Changing a nanobody against a DUF7064 domain-containing protein

The target was a DUF7064 domain-containing protein from Gammaproteobacteria.

Target sequence: MGDQSWDIDGHGWRDHSWGPRYWTNIYYYRLFVANFGDDRGLMMLKRIDREGNTHRRGVLMVDNQYEQIVDMDVFTEWDDKKEPVSVQLGIRTENRKVRINGTILTVAPLRNHREINGETLECRIVEAFTEWTWDDGRPGIGITEYIEFLEDGEPVGYPL

Starting nanobody, numbered sequentially along the chain: QVKLQESGGGLVQPGGSLRLSCASSVPLLVFFAMGWYRQAPGKQRELVAGIDLFDDTNYADSVKGRFTISRDDAKNTVFLQMNSLTTEDTAVYYCNALQIFGLRSVEYWGQGTQVTVSS

Co-folded model of the target and the binder:
Amino acid sequence: MGDQSWDIDGHGWRDHSWGPRYWTNIYYYRLFVANFGDDRGLMMLKRIDREGNTHRRGVLMVDNQYEQIVDMDVFTEWDDKKEPVSVQLGIRTENRKVRINGTILTVAPLRNHREINGETLECRIVEAFTEWTWDDGRPGIGITEYIEFLEDGEPVGYPL
Amino acid sequence: QVKLQESGGGLVQPGGSLRLSCASSVPLLVFFAMGWYRQAPGKQRELVAGIDLFDDTNYADSVKGRFTISRDDAKNTVFLQMNSLTTEDTAVYYCNALQIFGLRSVEYWGQGTQVTVSS
């Protein structure tokens, strides 16, 4: 495969070669990435900016054909530390509706600090390998990423 | 196969403008991010401008205010509008895209288009 690894580290913002500058306006953020063998895949993002606006974008691949995601629902199961343990994704494209479930494999969250408008804020990052299941039972693998700032020690994106 | 094809380069006088295009063989939304890099003779390739899935943009300091990146999802094309060109903008310009699926990420590069700013 002609892959290059994408390194998501403890910045709260992913410091990719040109990606970190695109994440300057985040309140909280959800990334879901999966492949189900070679012919199905998912890349889906939900971002709430600091003005409270929701941004949703994504693509589904089925039979090696790409379909734009036109609507998404994200239902997270949280543990008693308000860390995600599983997720149910409702996905709609022009062609279909799909339910995709993820078991989020435990990884210790990272904590970082970031200056926003002269204020230092603490950010929590969960980046985890995820076992996915398409609603027809087909298994997949991938990554989830849950990034949010903390307010009074609590993740601002909980329970969303 | 994902392919990126640049066009729109050429020879232009200082102060002039050019518009570069990068056509993609797949819908642009398959890419987490896209951008333009340039490489002048004897220099390292450098990021010029980038755009993500949410249309957030980023620019090298040397081109801010002169260059504008944009995307047209219906045409599967990313553009770089270059205004107020100087001889220091002379370079081969490359389109780049980052795709992420599963545990894999892949960068795609175009073949490049020459921009020459000369009197």
């Amino acid at each position: 495969m002609g892959d290059q690894s994408w390194d998501i580290d403890g910045h709260g913002w992913r410091d990719h070669s040109w990606g970190p500058r695109y994440w300057t306006n985040i309140y909280y953020y959800r990334l879901f990435v999966a492949n189900f063998g070679d012919d199905r895949g998912l890349m889906m993002l939900k971002r709430i900016d600091r003005e409270g606006n929701t941004h949703r974008r994504g693509v589904l691949m089925v039979d090696n054909q790409y379909e734009q995601i036109v609507d998404m629902d994200v239902f997270t199961e949280w543990d008693d530390k308000k860390e995600p343990v599983s997720v149910q994704l409702g996905i709609r494209t022009e062609n279909r509706k799909v339910r995709i479930n993820g078991t989020i494999l435990t990884v210790a969250p990272l904590r970082n600090h970031r200056e926003i408008n002269g204020e230092t804020l603490e950010c929590r990052i969960v980046e985890a390998f995820t076992e996915w299941t398409w609603d027809d039972g087909r298994p997949g693998i991938g990554i989830t990423e849950y990034i949010e700032f903390l307010e009074d020690g609590e993740p601002v994106g909980y329970p969303l | 196969q994902v392919k990126l094809q640049e066009s729109g380069g050429g020879l232009v006088q200082p102060g002039g403008s050019l518009r570069l295009s990068c056509a993609s063989s797949v819908p642009l939304l398959v890419f987490f991010a896209m951008g333009w890099y340039r490489q002048a003779p004897g220099k390292q390739r450098e990021l010029v401008a980038g755009i993500d899935l949410f249309d957030d943009t980023n620019y090298a300091d040397s081109v801010k205010g002169r260059f504008t990146i944009s995307r047209d999802d219906a045409k599967n094309t990313v553009f770089l509008q270059m205004n107020s060109l100087t001889t220091e903008d002379t370079a081969v310009y490359y389109c780049n895209a980052l795709q992420i699926f599963g545990l894999r990420s892949v960068e795609y590069w175009g073949q490049g288009t020459q921009v020459t700013v000369s009197s």

Every structure, and every gain, loss or tie described here, was computed rather than measured.

We began with L29F in the binder's CDR1, where leucine rested against the target's V59 and Q68. Compared with the running best, still the starting design, it produced far looser predicted binding. No reliable pose emerged, perhaps because a rigid ring could not fit the leucine's space.

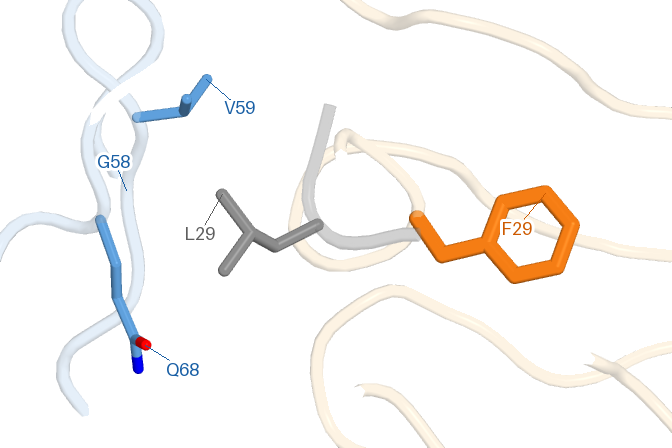
L29F laid onto the earlier pose near target G58, V59 and Q68, with the old side chain gray, the new one orange and target residues blue. Throughout, dashed lines are the polar contacts of just the one model drawn; the description keeps to bonds found in a majority of the models.

Next came D56Y in CDR2, where aspartate touched target Y22 and formed a salt bridge with R47. Modeling suggested that the binder retained its affinity. Tyrosine kept Y22 and reached target N25, hydrogen bonding to its backbone, which may have offset the lost bridge. We kept the aspartate.

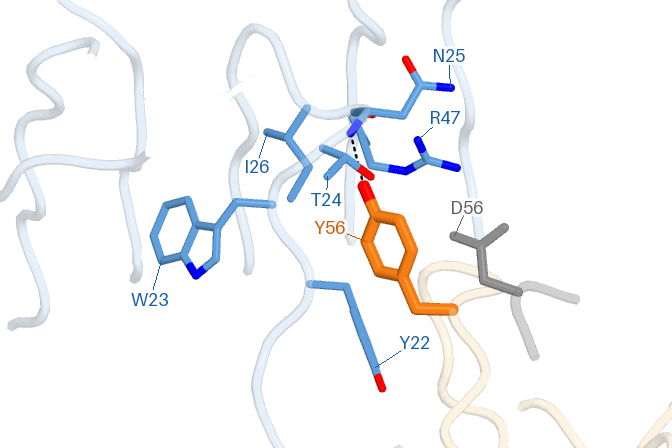
D56Y beside target Y22, N25 and R47.

We then paired L29F, at the leucine touching target V59 and Q68, with D55G, at a CDR2 aspartate with no steady contact. The predicted effect on engagement was a large reduction. There was again no reliable pose, and L29F alone had been enough for that, so we learned little about glycine.

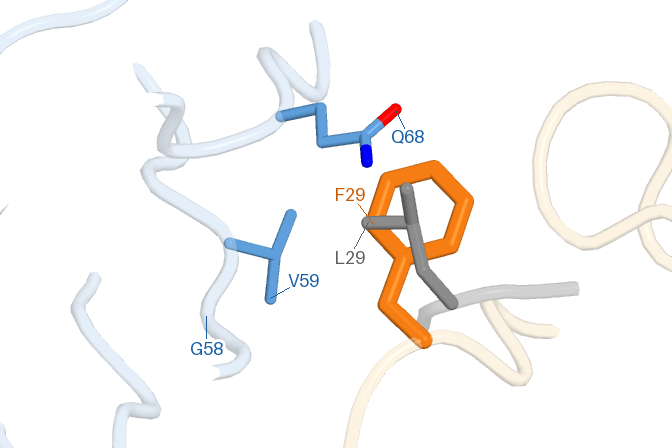
L29F near target G58, V59 and Q68.

F32D replaced a CDR1 ring that lay against target M43 and L45. In predicted binding, the advantage went heavily to the running best. The variant had no convincing placement, plausibly because burying a charge against greasy side chains is costly.

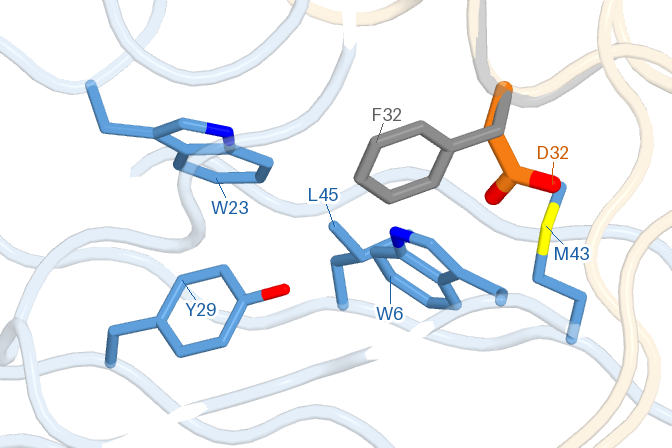
F32D laid onto the earlier pose near target M43 and L45.

F31V and F101T came together. In CDR1, F31 only grazed target M43, while F101 in CDR3 leaned on target M61. Predicted affinity fell. Valine still grazed M43, but threonine left M61 and merely brushed target V33 and N35. Lost hydrophobic bulk was a possible cause, though at which position we could not tell.

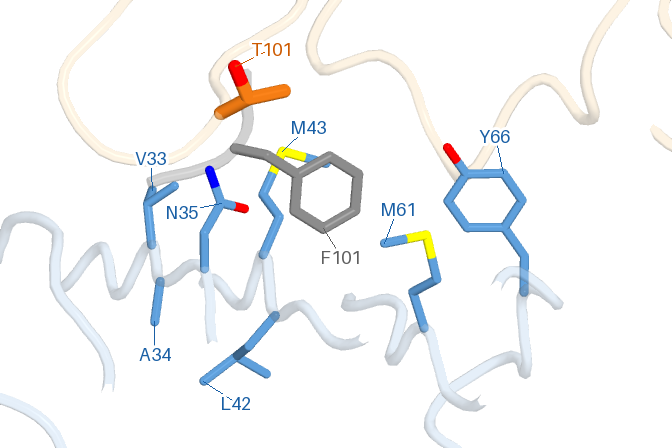
F101T near target V33, N35 and M61.

F54L changed a CDR2 ring that contacted the target's L45, R47, H55, R56 and R57. It produced tighter predicted binding and became the running best. Leucine held that patch except for R47. Nearby, binder D55 gained a salt bridge to target R57, and binder D56 traded target Y22 for a hydrogen bond to T24, while binder F32 reached target L31. The smaller side chain may have let its neighbors settle more favorably.

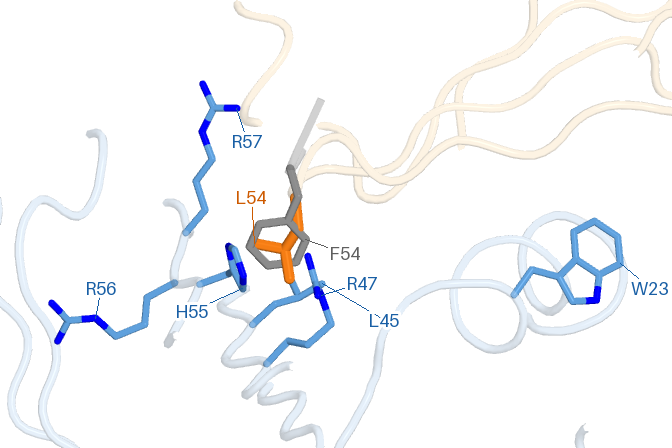
F54L among target L45, R47, H55, R56 and R57.

With L54 carried forward, we tried F101Y, at a ring now touching target N35, R40, G41 and M61. The model suggested that affinity held steady. Tyrosine kept only N35, hinting that the other contacts mattered little, and we left the change behind.

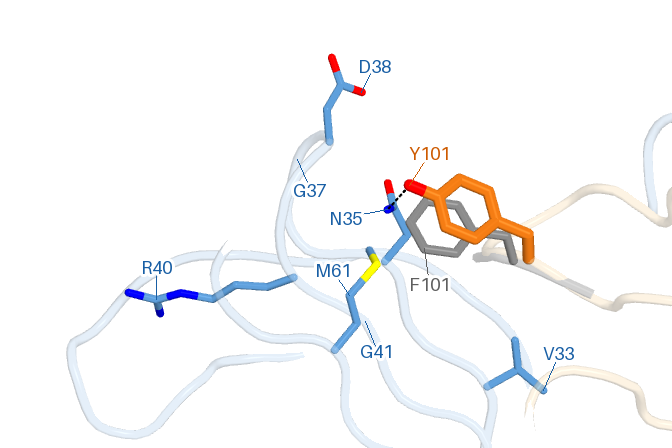
F101Y near target N35, R40, G41 and M61.

The next variant combined V30L, at a CDR1 valine against target Y66, with G102I, at a CDR3 glycine skimming the target around V33 to N35 and I141 to I143. Predicted engagement dropped sharply. Leucine added target V59, and isoleucine pressed on N35, I141 and G142, but binder Q99 lost its hydrogen bond to target Y66. Either larger residue could have pushed the loops out of place.

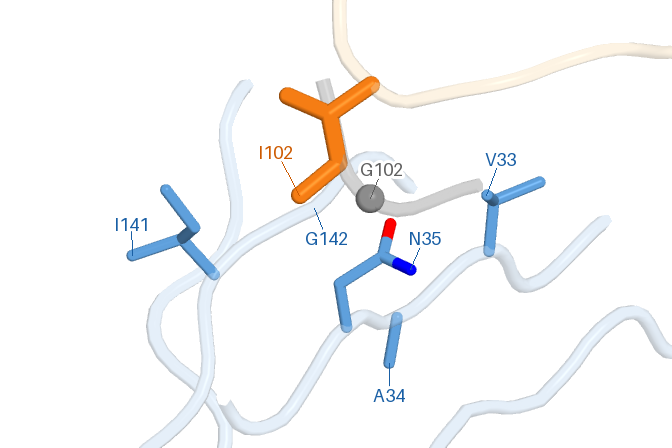
G102I near target N35, I141 and G142.

F101W and E107N both lay in CDR3, where the phenylalanine touched target N35, R40, G41 and M61, and the glutamate touched W6. Against the running best, the prediction was a tie. Tryptophan shifted to target G41, L42 and Y66, while asparagine left W6 and hardly met the target. Position 101 seemed to accept different rings, but neither change was kept.

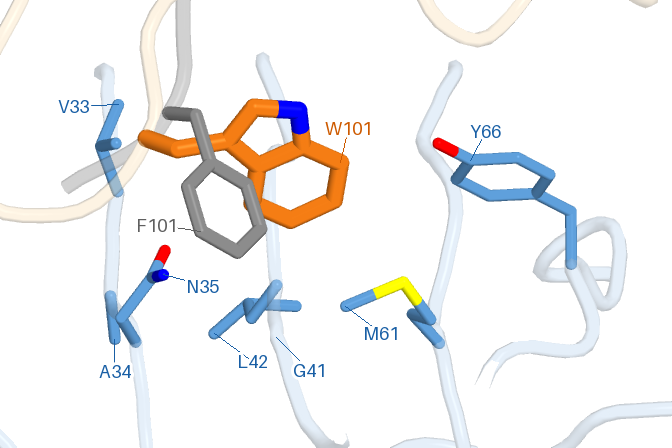
F101W near target G41, L42 and Y66.

L53R with D55G altered two CDR2 residues that held target R57, the leucine by packing and a backbone hydrogen bond, the aspartate by a salt bridge. Predicted affinity was greatly reduced, and no dependable pose remained. Adding a positive charge near R57 while removing a negative one could explain this, though the changes were not separated.

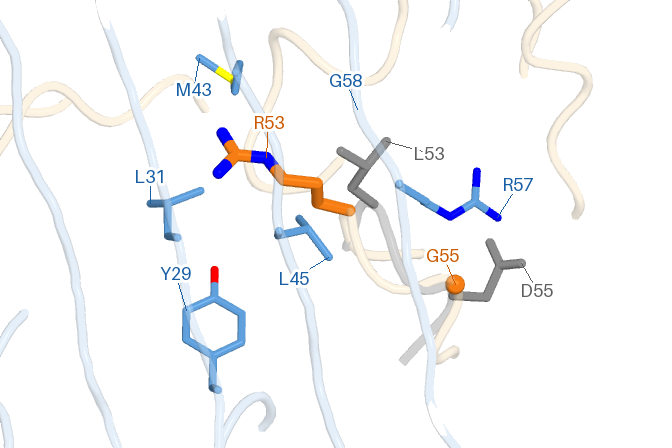
L53R and D55G near target M43, L45 and R57.

D56W replaced the aspartate hydrogen bonded to target T24, and F101G removed the ring against target N35, R40, G41 and M61. Together they gave looser predicted binding. Tryptophan spread over target N25, I26, R47, D49 and H55, but glycine made little contact, and binder L103 lost target F129 and G142. A floppier CDR3 may have outweighed the new packing.

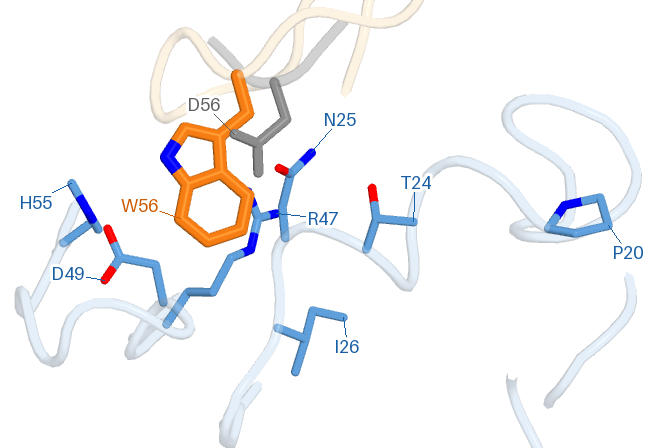
D56W among target N25, I26, R47, D49 and H55.

F31Y added a hydroxyl to the CDR1 ring that just grazed target M43. Modeling suggested a large loss of affinity, with no trustworthy pose. So faint a contact did not explain the result; the ring may instead have supported the binder's own loop.

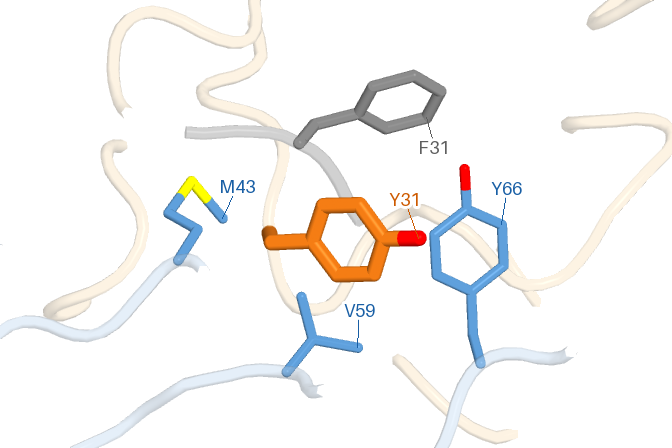
F31Y laid onto the earlier pose near target M43, V59 and Y66.

I100L and F101I changed neighbors in CDR3. The isoleucine sat on target W13 and V33, and the phenylalanine on N35, R40, G41 and M61. Predicted engagement improved, and both changes joined L54 in the running best. L100 kept its partners and added target L31 and M43, whereas I101 only brushed V33 and N35. Hydrogen bonds appeared from the binder's G102 backbone to target N35 and from binder Y37 to target S17. Leucine may have filled the hydrophobic patch better, but neither change was tested alone.

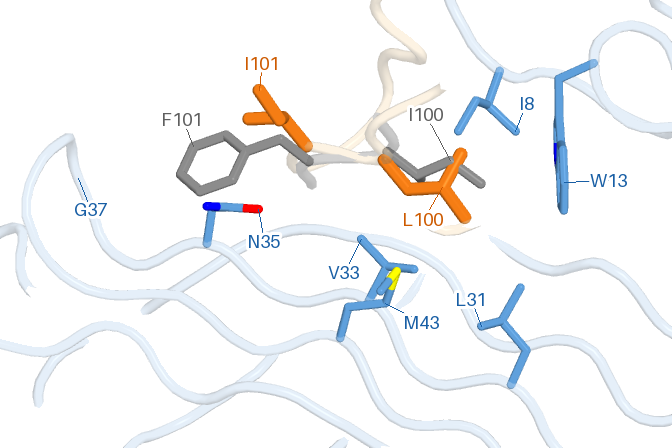
I100L and F101I near target W13, L31, V33, N35 and M43.

Then came G102Y with E107L. The glycine's backbone bonded to target N35, while the glutamate paired backbones with target Q4, lay against Q4 and W6, and hydrogen bonded to H16. The prediction strongly favored the running best. Tyrosine added hydrogen bonds to target D38 and the G37 backbone, but leucine lost H16, binder L103 lost target I141, and binder Q99 lost target Y66. As with G102I, bulk at 102 may have displaced the loop, though both variants carried a second change.

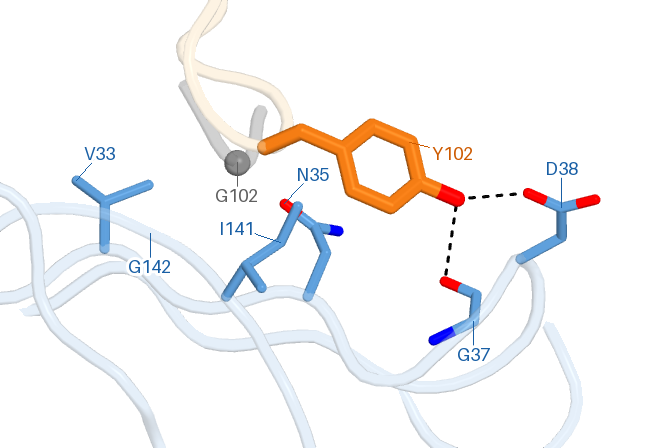
G102Y near target N35, G37, D38 and I141.

F32Y changed the CDR1 ring now nestled against target W13, L31 and M43. Predicted affinity was essentially unchanged. Tyrosine kept only W13, while binder V26 and P27 picked up target Y66. Unlike aspartate, an uncharged ring seemed tolerable here. We stayed with phenylalanine.

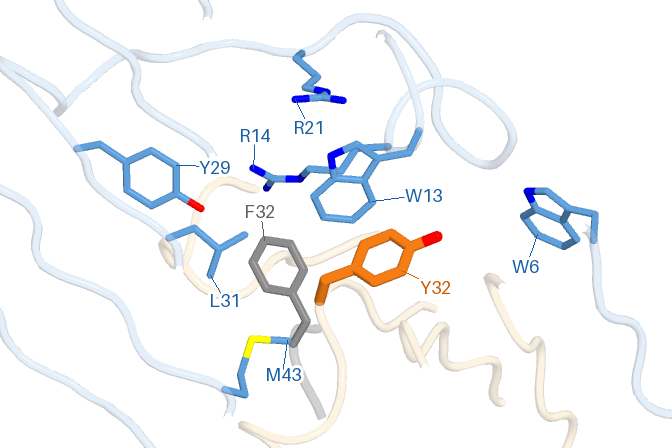
F32Y near target W13, L31 and M43.

L98F enlarged a CDR3 residue resting on target W18. It produced equivalent predicted binding and was not kept. The ring added target W6, H16 and S17, but binder F32 lost target L31 and M43, so the gains and losses may have canceled.

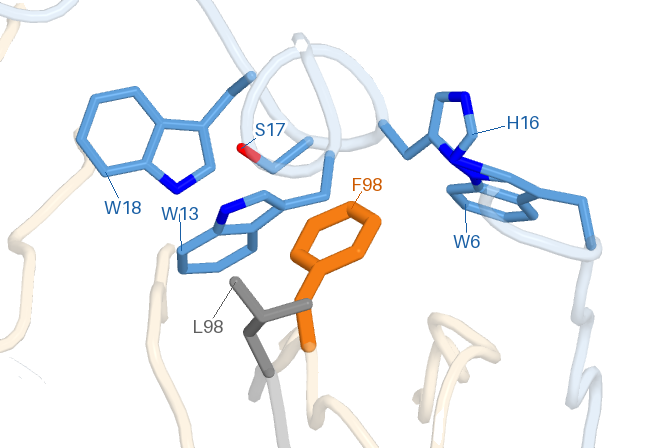
L98F among target W6, H16, S17 and W18.

We returned to L29F on the current background, where leucine still touched target V59 and Q68. Modeling suggested that the binder lost much of its affinity. Once more it had no reliable pose, so the changes elsewhere had apparently made no room for a ring.

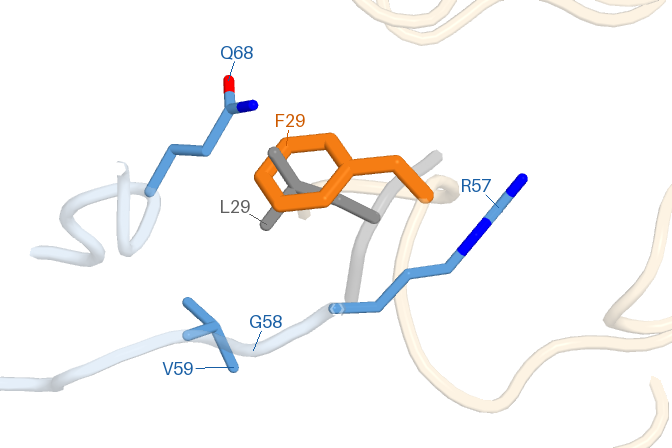
L29F near target R57, V59 and Q68.

L53V shortened the CDR2 leucine that lay against target R57 and bonded to it through the backbone. Predicted engagement was comparable to the running best. Valine preserved the hydrogen bond and packed against target L45 instead, suggesting that either aliphatic side chain could serve. We kept leucine.

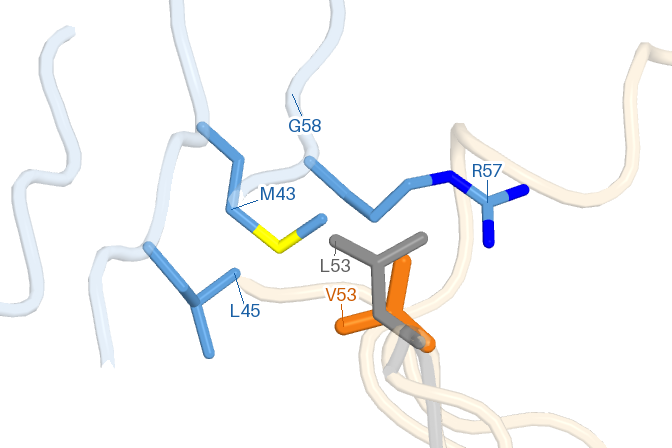
L53V near target L45 and R57.

The overall best design carried F54L, I100L and F101I, and was predicted to bind far better than the start, with a confidently modeled interface.

Final sequence: QVKLQESGGGLVQPGGSLRLSCASSVPLLVFFAMGWYRQAPGKQRELVAGIDLLDDTNYADSVKGRFTISRDDAKNTVFLQMNSLTTEDTAVYYCNALQLIGLRSVEYWGQGTQVTVSS

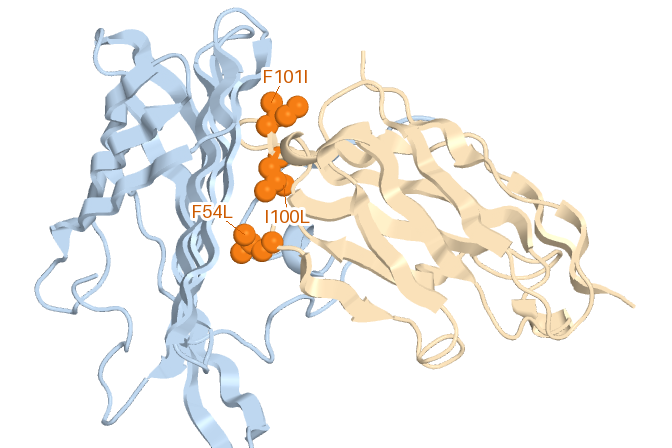
The final complex, with the target pale blue, the binder pale orange and the changed side chains as orange spheres.

So what did this target want? The predictions favored a hydrophobic core, with an uncharged ring at binder position 32 and leucine at 100 against target W13, L31 and M43. They favored leucine over phenylalanine at binder 29, against target V59 and Q68, and at binder 54, against target L45 and H55 to R57. Around target R57, the best model had an aliphatic residue at binder 53 and aspartates at 55 and 73. Its CDR3 paired backbones with target Q4, W6 and I8, set L103 against target F129 and I141, and bonded Q99 to target Y66. Binder positions 56, 98 and 101 allowed some variety.

The predictions argued against phenylalanine at binder 29, tyrosine at 31 and aspartate at 32. Less certainly, because these came in pairs, they disfavored arginine at 53, threonine or glycine at 101, and bulk in place of glycine at 102. Overall, they favored modest hydrophobic side chains that left the neighboring contacts intact over larger ones that simply touched more of the target.